Client: The target is a PqqD family protein from an Omnitrophica bacterium.

Target sequence: MEKQERVSLDAIYAPSQDVLAKEIQGELVIIPITAGTVDLENEFFKLNGTSKAVWDKLNGRKTLRELAGELQLQFAAPVKPIERDLLELVEELLRRRMLVAVNRT

Starting minibinder: QAEMERARREEEEEERRLREELRKALSKAIERIFEEDPDEFREAFSAEEEERKEGGFFGVFRFRLPYRFLRKLSEKFRRVRREFERAVRAAQ

Here is the predicted structure of the unmutated complex.
Amino acid sequence: MEKQERVSLDAIYAPSQDVLAKEIQGELVIIPITAGTVDLENEFFKLNGTSKAVWDKLNGRKTLRELAGELQLQFAAPVKPIERDLLELVEELLRRRMLVAVNRT
Amino acid sequence: QAEMERARREEEEEERRLREELRKALSKAIERIFEEDPDEFREAFSAEEEERKEGGFFGVFRFRLPYRFLRKLSEKFRRVRREFERAVRAAQ
């Protein structure tokens, strides 16, 4: 369930409630707010424009497979490379506790 | 047992509502900090980490804000949280 459970294209993810996201100059800044406070020692994160597009679609209502299809249309790119890169992005965001899984089956 | 379960559900629902209100207040406070000095924040934001991941379609970058920005954020969040907690107590 922790690190042994793989990210799945058929799973649904949503932003963690322990972060706030703000857009600055087309990039998204993720700010940790554990317990409603800012920890001065925490790392902050910036997503580039394409990662921001993914973050905006992570709303707890779509599988990663559905998101990859939307991203294919948005970026006019092949879906298989998008799926691979999407899995890697989501795994990193989960590791940093910026996302949570929504469905548990 | 059923009466205690009902009271617990109502308390949990109220807590969820209060957490949402707090998140909104914190988000608004962040917006105000960015609006006060967007050029200074942009300048600090452009100081990138040396380590950069290449070739990826989706990038995630770790970065540091200047200490003065971190202190501003921390103070503002504490203030917003205390004001929110006082408002909640006054409504009860």

The structures and binding effects we discuss may be plausible, but they are computed rather than measured.

The first step is Phe61Glu + Arg81Ala. The binder's Phe61, in its strand, rests on target Lys46 and pairs with its backbone. Arg81 hydrogen-bonds to the backbone of target Ala35.

Consultant: This is predicted to be damaging, so the starting design remains the incumbent, our best so far. No reliable complex emerges, which leaves no contacts to explain the loss.

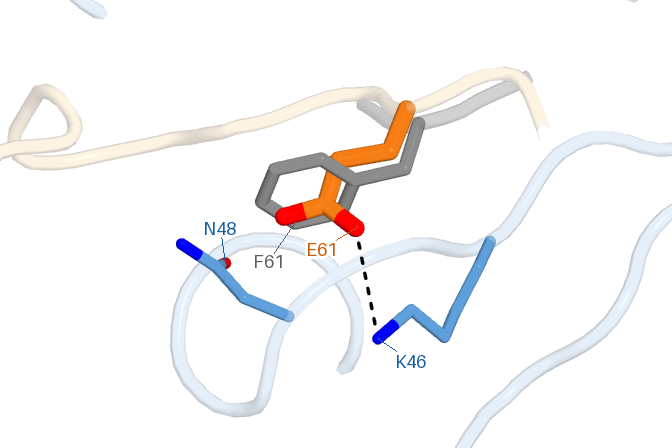
Phe61Glu beside target Lys46 and Asn48, with the old side chain gray, the new one orange and target residues blue. In every panel, a dashed line is a polar contact in that particular model; some don't hold up in repeat predictions, and the text doesn't count them.

Client: What about Phe58Leu + Phe77Leu? Phe58, on a binder loop, sits among target Thr50, Ser51, Val54, Asp85, Leu86 and Leu89. Phe77, in the third helix, covers target Ile33, Thr37 and Val38.

Consultant: The pair is predicted to be tolerated, without gain, and the incumbent stays. Leu58 keeps the ring's partners except Ser51, while Leu77 retains only Val38. Leucine apparently supplies enough hydrophobic surface here.

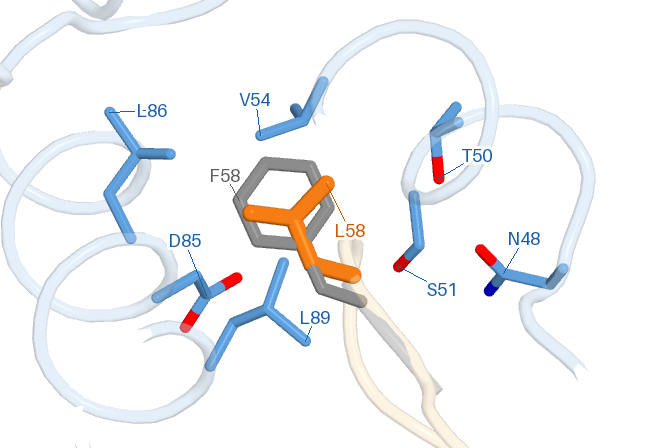
Phe58Leu among target Thr50, Ser51, Val54, Asp85, Leu86 and Leu89.

Client: Next comes Arg19Leu + Phe41Gln. Arg19, in the first helix, grazes target Gln17, and Phe41, in the second, leans on target Ile24.

Consultant: These mutations are expected to reduce affinity and are dropped. Neither new residue holds a lasting contact. Removing a hydrophobic cover from Ile24 seems the likelier cost, although the effects aren't separated.

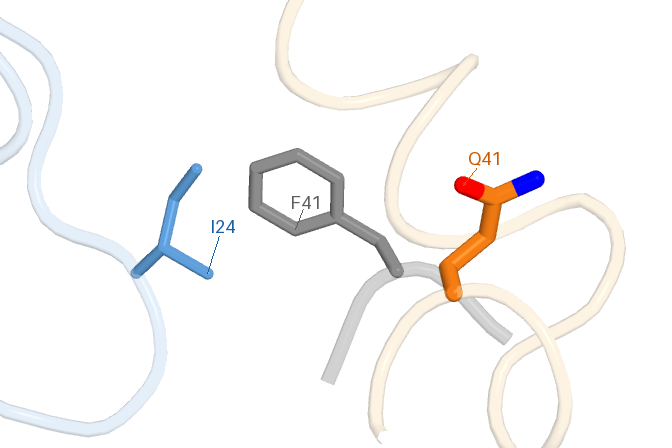
Phe41Gln near target Ile24.

Client: And Gly59Ser + Phe77Asn? Gly59's backbone hydrogen-bonds to target Asn48 and Ser51, while Phe77 lies over the target's Ile33 to Val38 loop.

Consultant: It scores level with the incumbent, which we keep. Ser59 makes the same bonds, as they need no side chain. Asn77 touches Thr37 and Val38 and bonds to the latter's backbone, perhaps compensating for the missing ring.

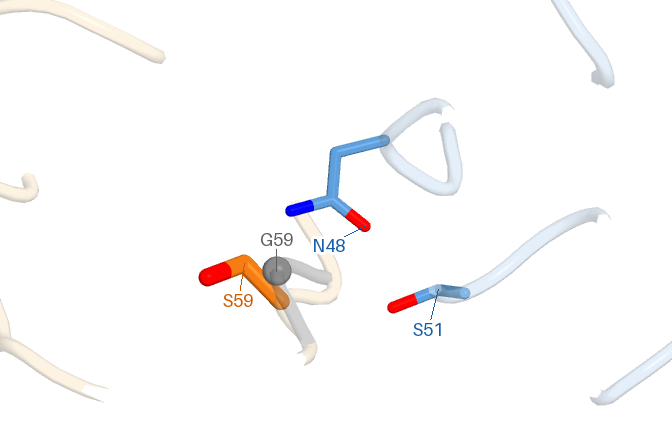
Gly59Ser beside target Asn48 and Ser51.

Client: How about Phe34Leu + Val60Leu? Phe34, in the first helix, touches target Ile24. Val60, in the strand, touches target Phe45 and Leu47.

Consultant: Predicted affinity is essentially unchanged, so neither is adopted. Leu34 still meets Ile24, and Leu60 extends to target Glu92 and Leu93. Lost contacts at the binder's Arg23, Leu26 and Ile30 may offset that reach.

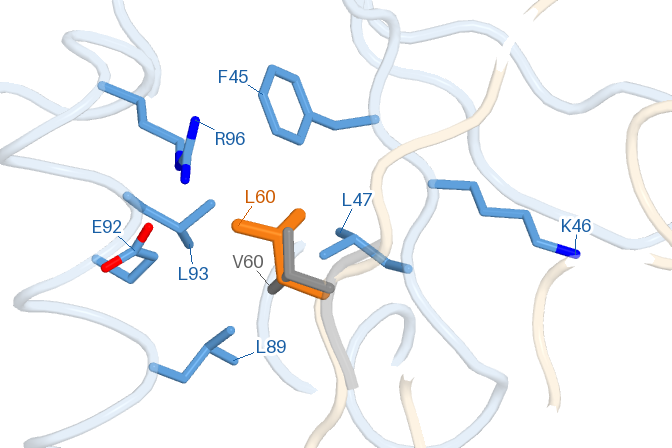
Val60Leu near target Phe45, Leu47, Glu92 and Leu93.

Client: Now Arg52Val + Arg81Tyr. Arg52, on the loop, has no stable partner, and Arg81 has its bond to target Ala35.

Consultant: This step is expected to enhance affinity, and both mutations enter the incumbent. Val52 lies against target Arg96, where arginine might have been repelled. Tyr81 rests on target Ala35 and Gly36, exposed residues suited to a flat ring. The binder's Glu49 also gains a salt bridge to target Lys46. Either mutation could be responsible.

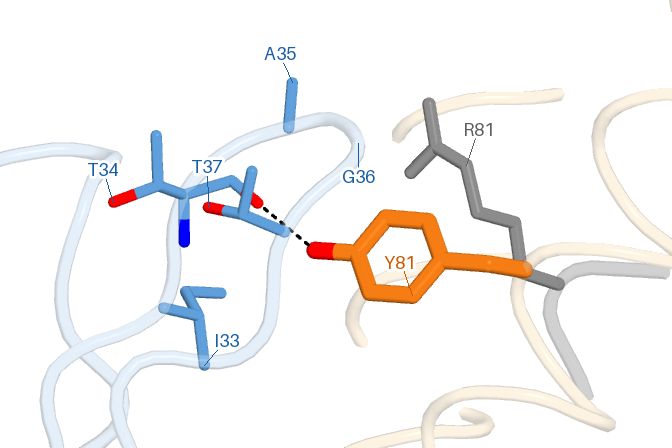
Arg81Tyr beside the target loop from Ile33 to Thr37.

Client: From there, take Val60Tyr + Ser74Ile. Val60 now touches only target Leu47, and Ser74, in the third helix, brushes target Val38.

Consultant: That scores below the incumbent and is discarded. Tyr60 trades Leu47 for target Phe45, Leu89 and Glu92, and Ile74 finds target Leu40. However, the binder's Val52 loses Arg96, so the bulky tyrosine may be displacing the neighboring loop.

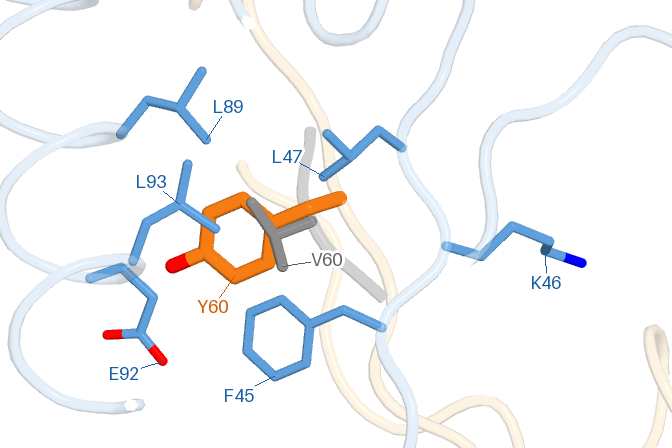
Val60Tyr near target Phe45, Leu47, Leu89 and Glu92.

Client: What of Lys53Arg + Phe57His, both on the loop? Lys53 lies against target Glu88 and Leu89. Phe57 touches target Thr50, Phe75 and Asp85, and its backbone bonds to Thr50 and Asp85.

Consultant: The prediction is that they are damaging, so we leave them out. Arg53 forms a salt bridge with Glu88 but leaves Leu89. His57 adds a hydrogen bond to Asp85 but loses the ring's packing. Exposed polar bonds compete with water and may not repay the lost nonpolar contact.

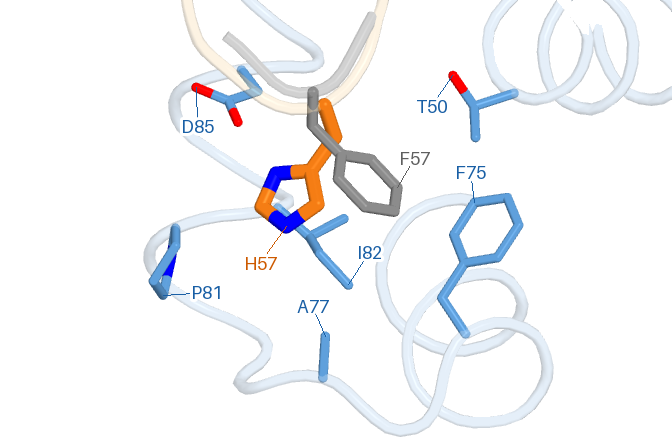
Phe57His near target Thr50, Phe75 and Asp85.

Client: Then Ile30Gly + Phe58Leu. Ile30, in the first helix, contacts target Leu20 and Ile31. Phe58 fills its pocket, now reaching target Leu71 too.

Consultant: This is expected to reduce affinity sharply, and the incumbent stands. Gly30 hardly reaches Leu20, the binder's Arg23 loses its backbone bonds to the target, and Leu58 gives up Ser51 and Leu71. Since Leu58 was tolerated earlier, I suspect the glycine, which removes a hydrophobic side chain and tends to destabilize helices.

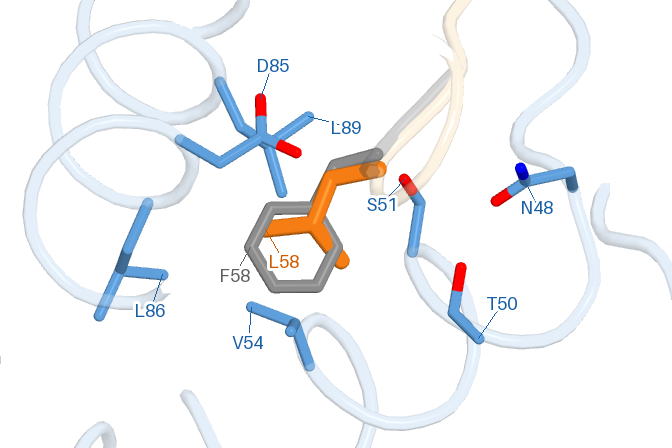
Phe58Leu among target Thr50, Val54, Asp85, Leu86 and Leu89.

Client: How does Phe58Ile + Leu65Val fare? Phe58 occupies that same pocket, and Leu65, just past the strand, touches target Phe44.

Consultant: It scores below the incumbent and isn't kept. Val65 still meets Phe44, while Ile58 loses target Thr50 and Leu71. Branching close to the backbone may fit the pocket less well than leucine's shape, though the shorter Val65 could contribute.

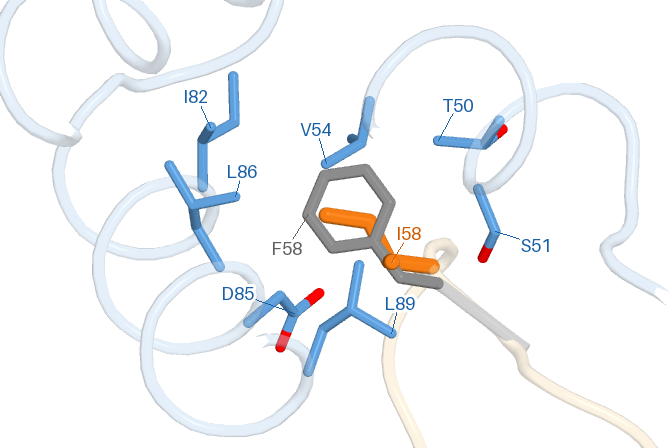
Phe58Ile among target Ser51, Val54, Asp85, Leu86 and Leu89.

Client: Consider Ile30Asp + Phe61Val. Ile30 meets target Leu20 and Ile31, and Phe61 runs alongside target Lys46.

Consultant: The pair is predicted to be severely damaging and is rejected. The complex is too uncertain to read contacts from. A charge against hydrophobic residues is a plausible cause, especially as valine usually suits strands.

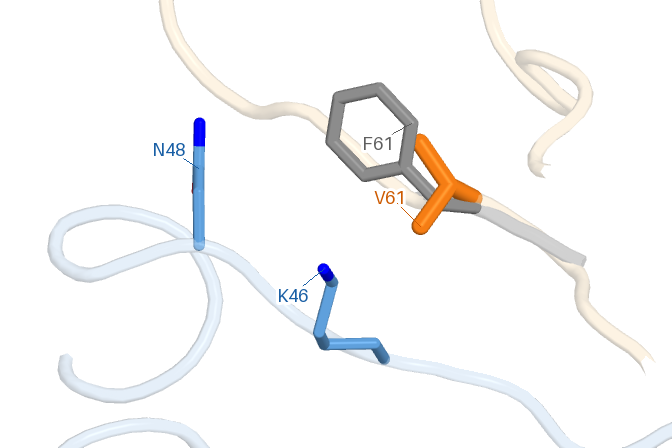
Phe61Val beside target Lys46 and Asn48.

Client: And Glu31Asp + Phe45Leu? Glu31, in the first helix, lies against target Lys22 and forms a salt bridge with it. The binder's Phe45, in the second helix, touches target Ile24, Val29 and Lys46.

Consultant: Both together are predicted to be tolerated, leaving the incumbent in place. Asp31 preserves the salt bridge. Leu45 keeps Ile24, loses Val29 and bonds to Lys46 through its backbone. Retaining the charge and the hydrophobic character seems sufficient.

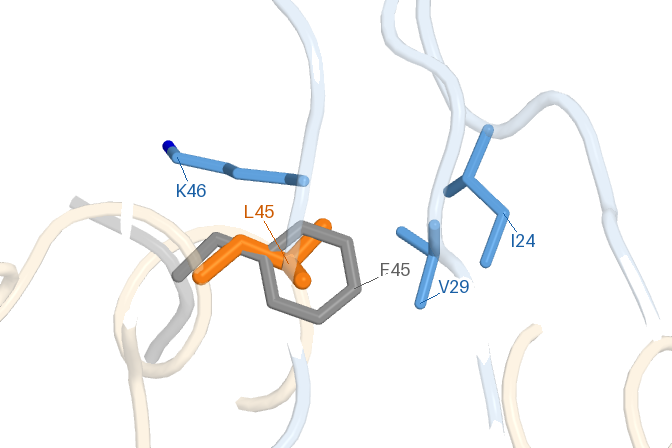
Phe45Leu near target Ile24, Val29 and Lys46.

Client: Next is Phe45Trp + Val52Trp. The binder's Phe45 has those same partners, and Val52 rests against target Arg96.

Consultant: Here the mutations are expected to reduce affinity, so they go no further. Trp45 keeps Val29 and Lys46 but loses Ile24, which both phenylalanine and leucine reach. Trp52 finds no lasting partner. The larger rings probably fit these sites poorly.

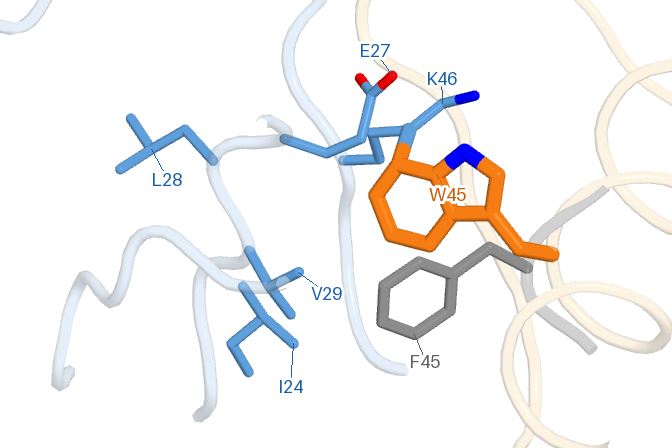
Phe45Trp near target Ile24, Val29 and Lys46.

Client: What happens with Leu65Phe + Phe77Asp? Leu65 touches target Phe44, and Phe77 touches target Ile33 and Val38.

Consultant: It scores far below the incumbent, which stays. The binder shifts, Asp77 has no stable contact and Ile30 leaves its hydrophobic partners, although Phe65 still meets Phe44. Neutral asparagine was tolerated at 77, so the charge may be the trouble, but crowding by Phe65 is also possible.

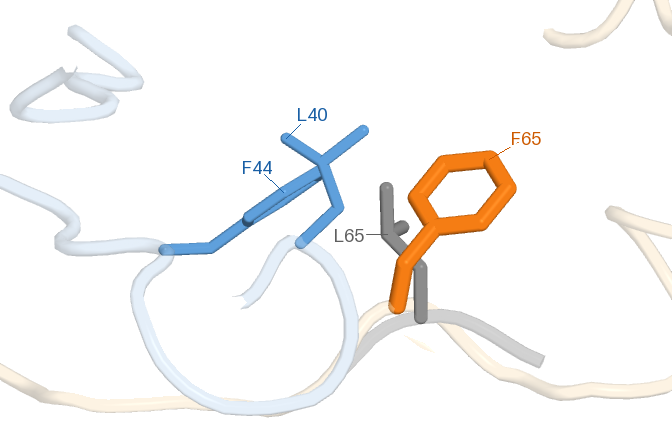
Leu65Phe near target Leu40 and Phe44.

Client: Now Arg42Gln + Phe61Ser. Arg42, in the second helix, lies against target Gln25. Phe61 has both ring and backbone contacts with target Lys46.

Consultant: No real change in affinity is expected, and the incumbent is retained. Gln42 only skims Gln25. Ser61 loses the ring contact but keeps the backbone bond, and the binder's Arg64 gains a salt bridge to target Glu43. Strand pairing therefore seems to matter more than the ring.

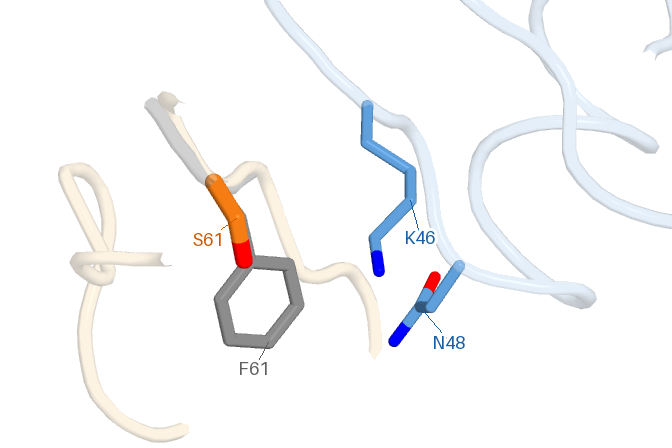
Phe61Ser beside target Lys46 and Asn48.

Client: How about Arg42Met + Phe58Trp? Arg42 touches target Gln25, and Phe58 reaches into the pocket as far as target Leu71 and Leu86.

Consultant: This is predicted to be strongly damaging, and we set it aside. Met42 still touches Gln25, but Trp58 loses Leu71 and Leu86. Tryptophan may be too wide to settle in the pocket, although methionine isn't cleared.

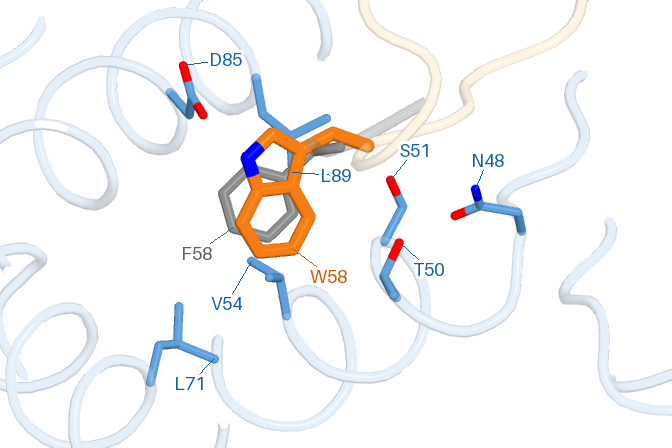
Phe58Trp near target Thr50, Val54, Leu71, Asp85 and Leu89.

Client: Then Leu26Tyr + Val60Leu. Leu26, in the first helix, touches target Leu20 and Ile33, and Val60 touches target Leu47.

Consultant: The step is expected to enhance affinity greatly and becomes the incumbent. Tyr26 keeps both partners and hydrogen-bonds to the backbone of target Gly36. Leu60 exchanges Leu47 for target Phe45, Leu89 and Leu93. Tyrosine's mix of packing and bonding may be decisive, since Leu60 brought no gain earlier, but that was with a different partner mutation and incumbent.

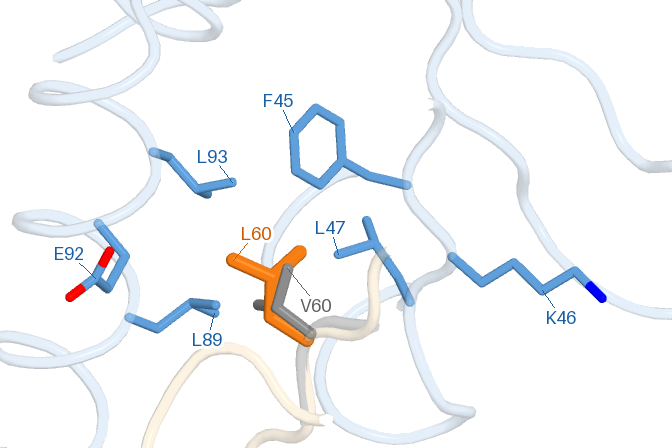
Val60Leu near target Phe45, Leu47, Leu89 and Leu93.

Client: And Arg42Leu + Phe77Ile? Arg42 still meets target Gln25, while Phe77 now spans target Leu20, Ile33, Thr37 and Val38.

Consultant: That scores far below the incumbent and is dropped. Leu42 keeps Gln25, but the binder repositions, Ile77 moves to target Leu40 and Phe44, and Tyr26 loses its bond to Gly36. Isoleucine's shape may fit badly where leucine and asparagine were tolerated. A hydrophobic residue at 42 is also suspect, given the methionine step.

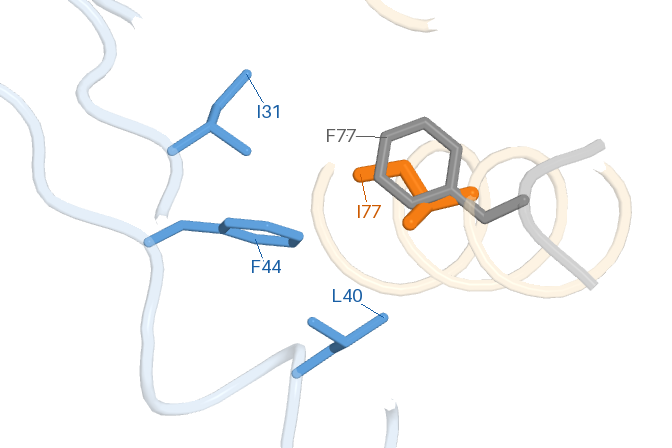
Phe77Ile near target Ile31, Leu40 and Phe44, with the old binder laid onto the new pose.

Client: Which design comes out best?

Consultant: The one carrying Leu26Tyr + Arg52Val + Val60Leu + Arg81Tyr. It scores far above the start, with a confidently predicted interface.

Final sequence: QAEMERARREEEEEERRLREELRKAYSKAIERIFEEDPDEFREAFSAEEEEVKEGGFFGLFRFRLPYRFLRKLSEKFRRVYREFERAVRAAQ

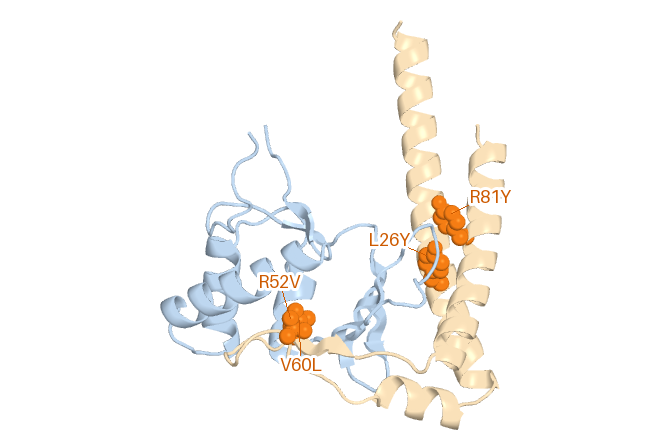
The whole final complex, with the target pale blue, the binder pale orange and side chains that differ from the start as orange spheres.

Client: So what does this target want from a binder?

Consultant: The predictions favor a binder strand whose residues 59, 61 and 63 pair through their backbones with target Asn48, Lys46 and Phe44. Beside it, they favor phenylalanine at 58 in the pocket around target Val54, Leu71 and Leu86, with leucine a possible substitute. Phe57, Val52 and Leu60 add nonpolar contact nearby.

At the target's Leu20 and its Ile33 to Val38 loop, they favor the binder's Tyr26, Phe77 and Tyr81. Position 30 is best kept hydrophobic, as are 41 and 45 over target Ile24, with an acid at 31 for target Lys22.

They disfavor glycine or aspartate at 30, aspartate or isoleucine at 77, isoleucine at 58, tyrosine at 60, tryptophan at 45, 52 or 58, and perhaps hydrophobic residues at 42. Because every step changes two residues, these individual preferences remain inferences.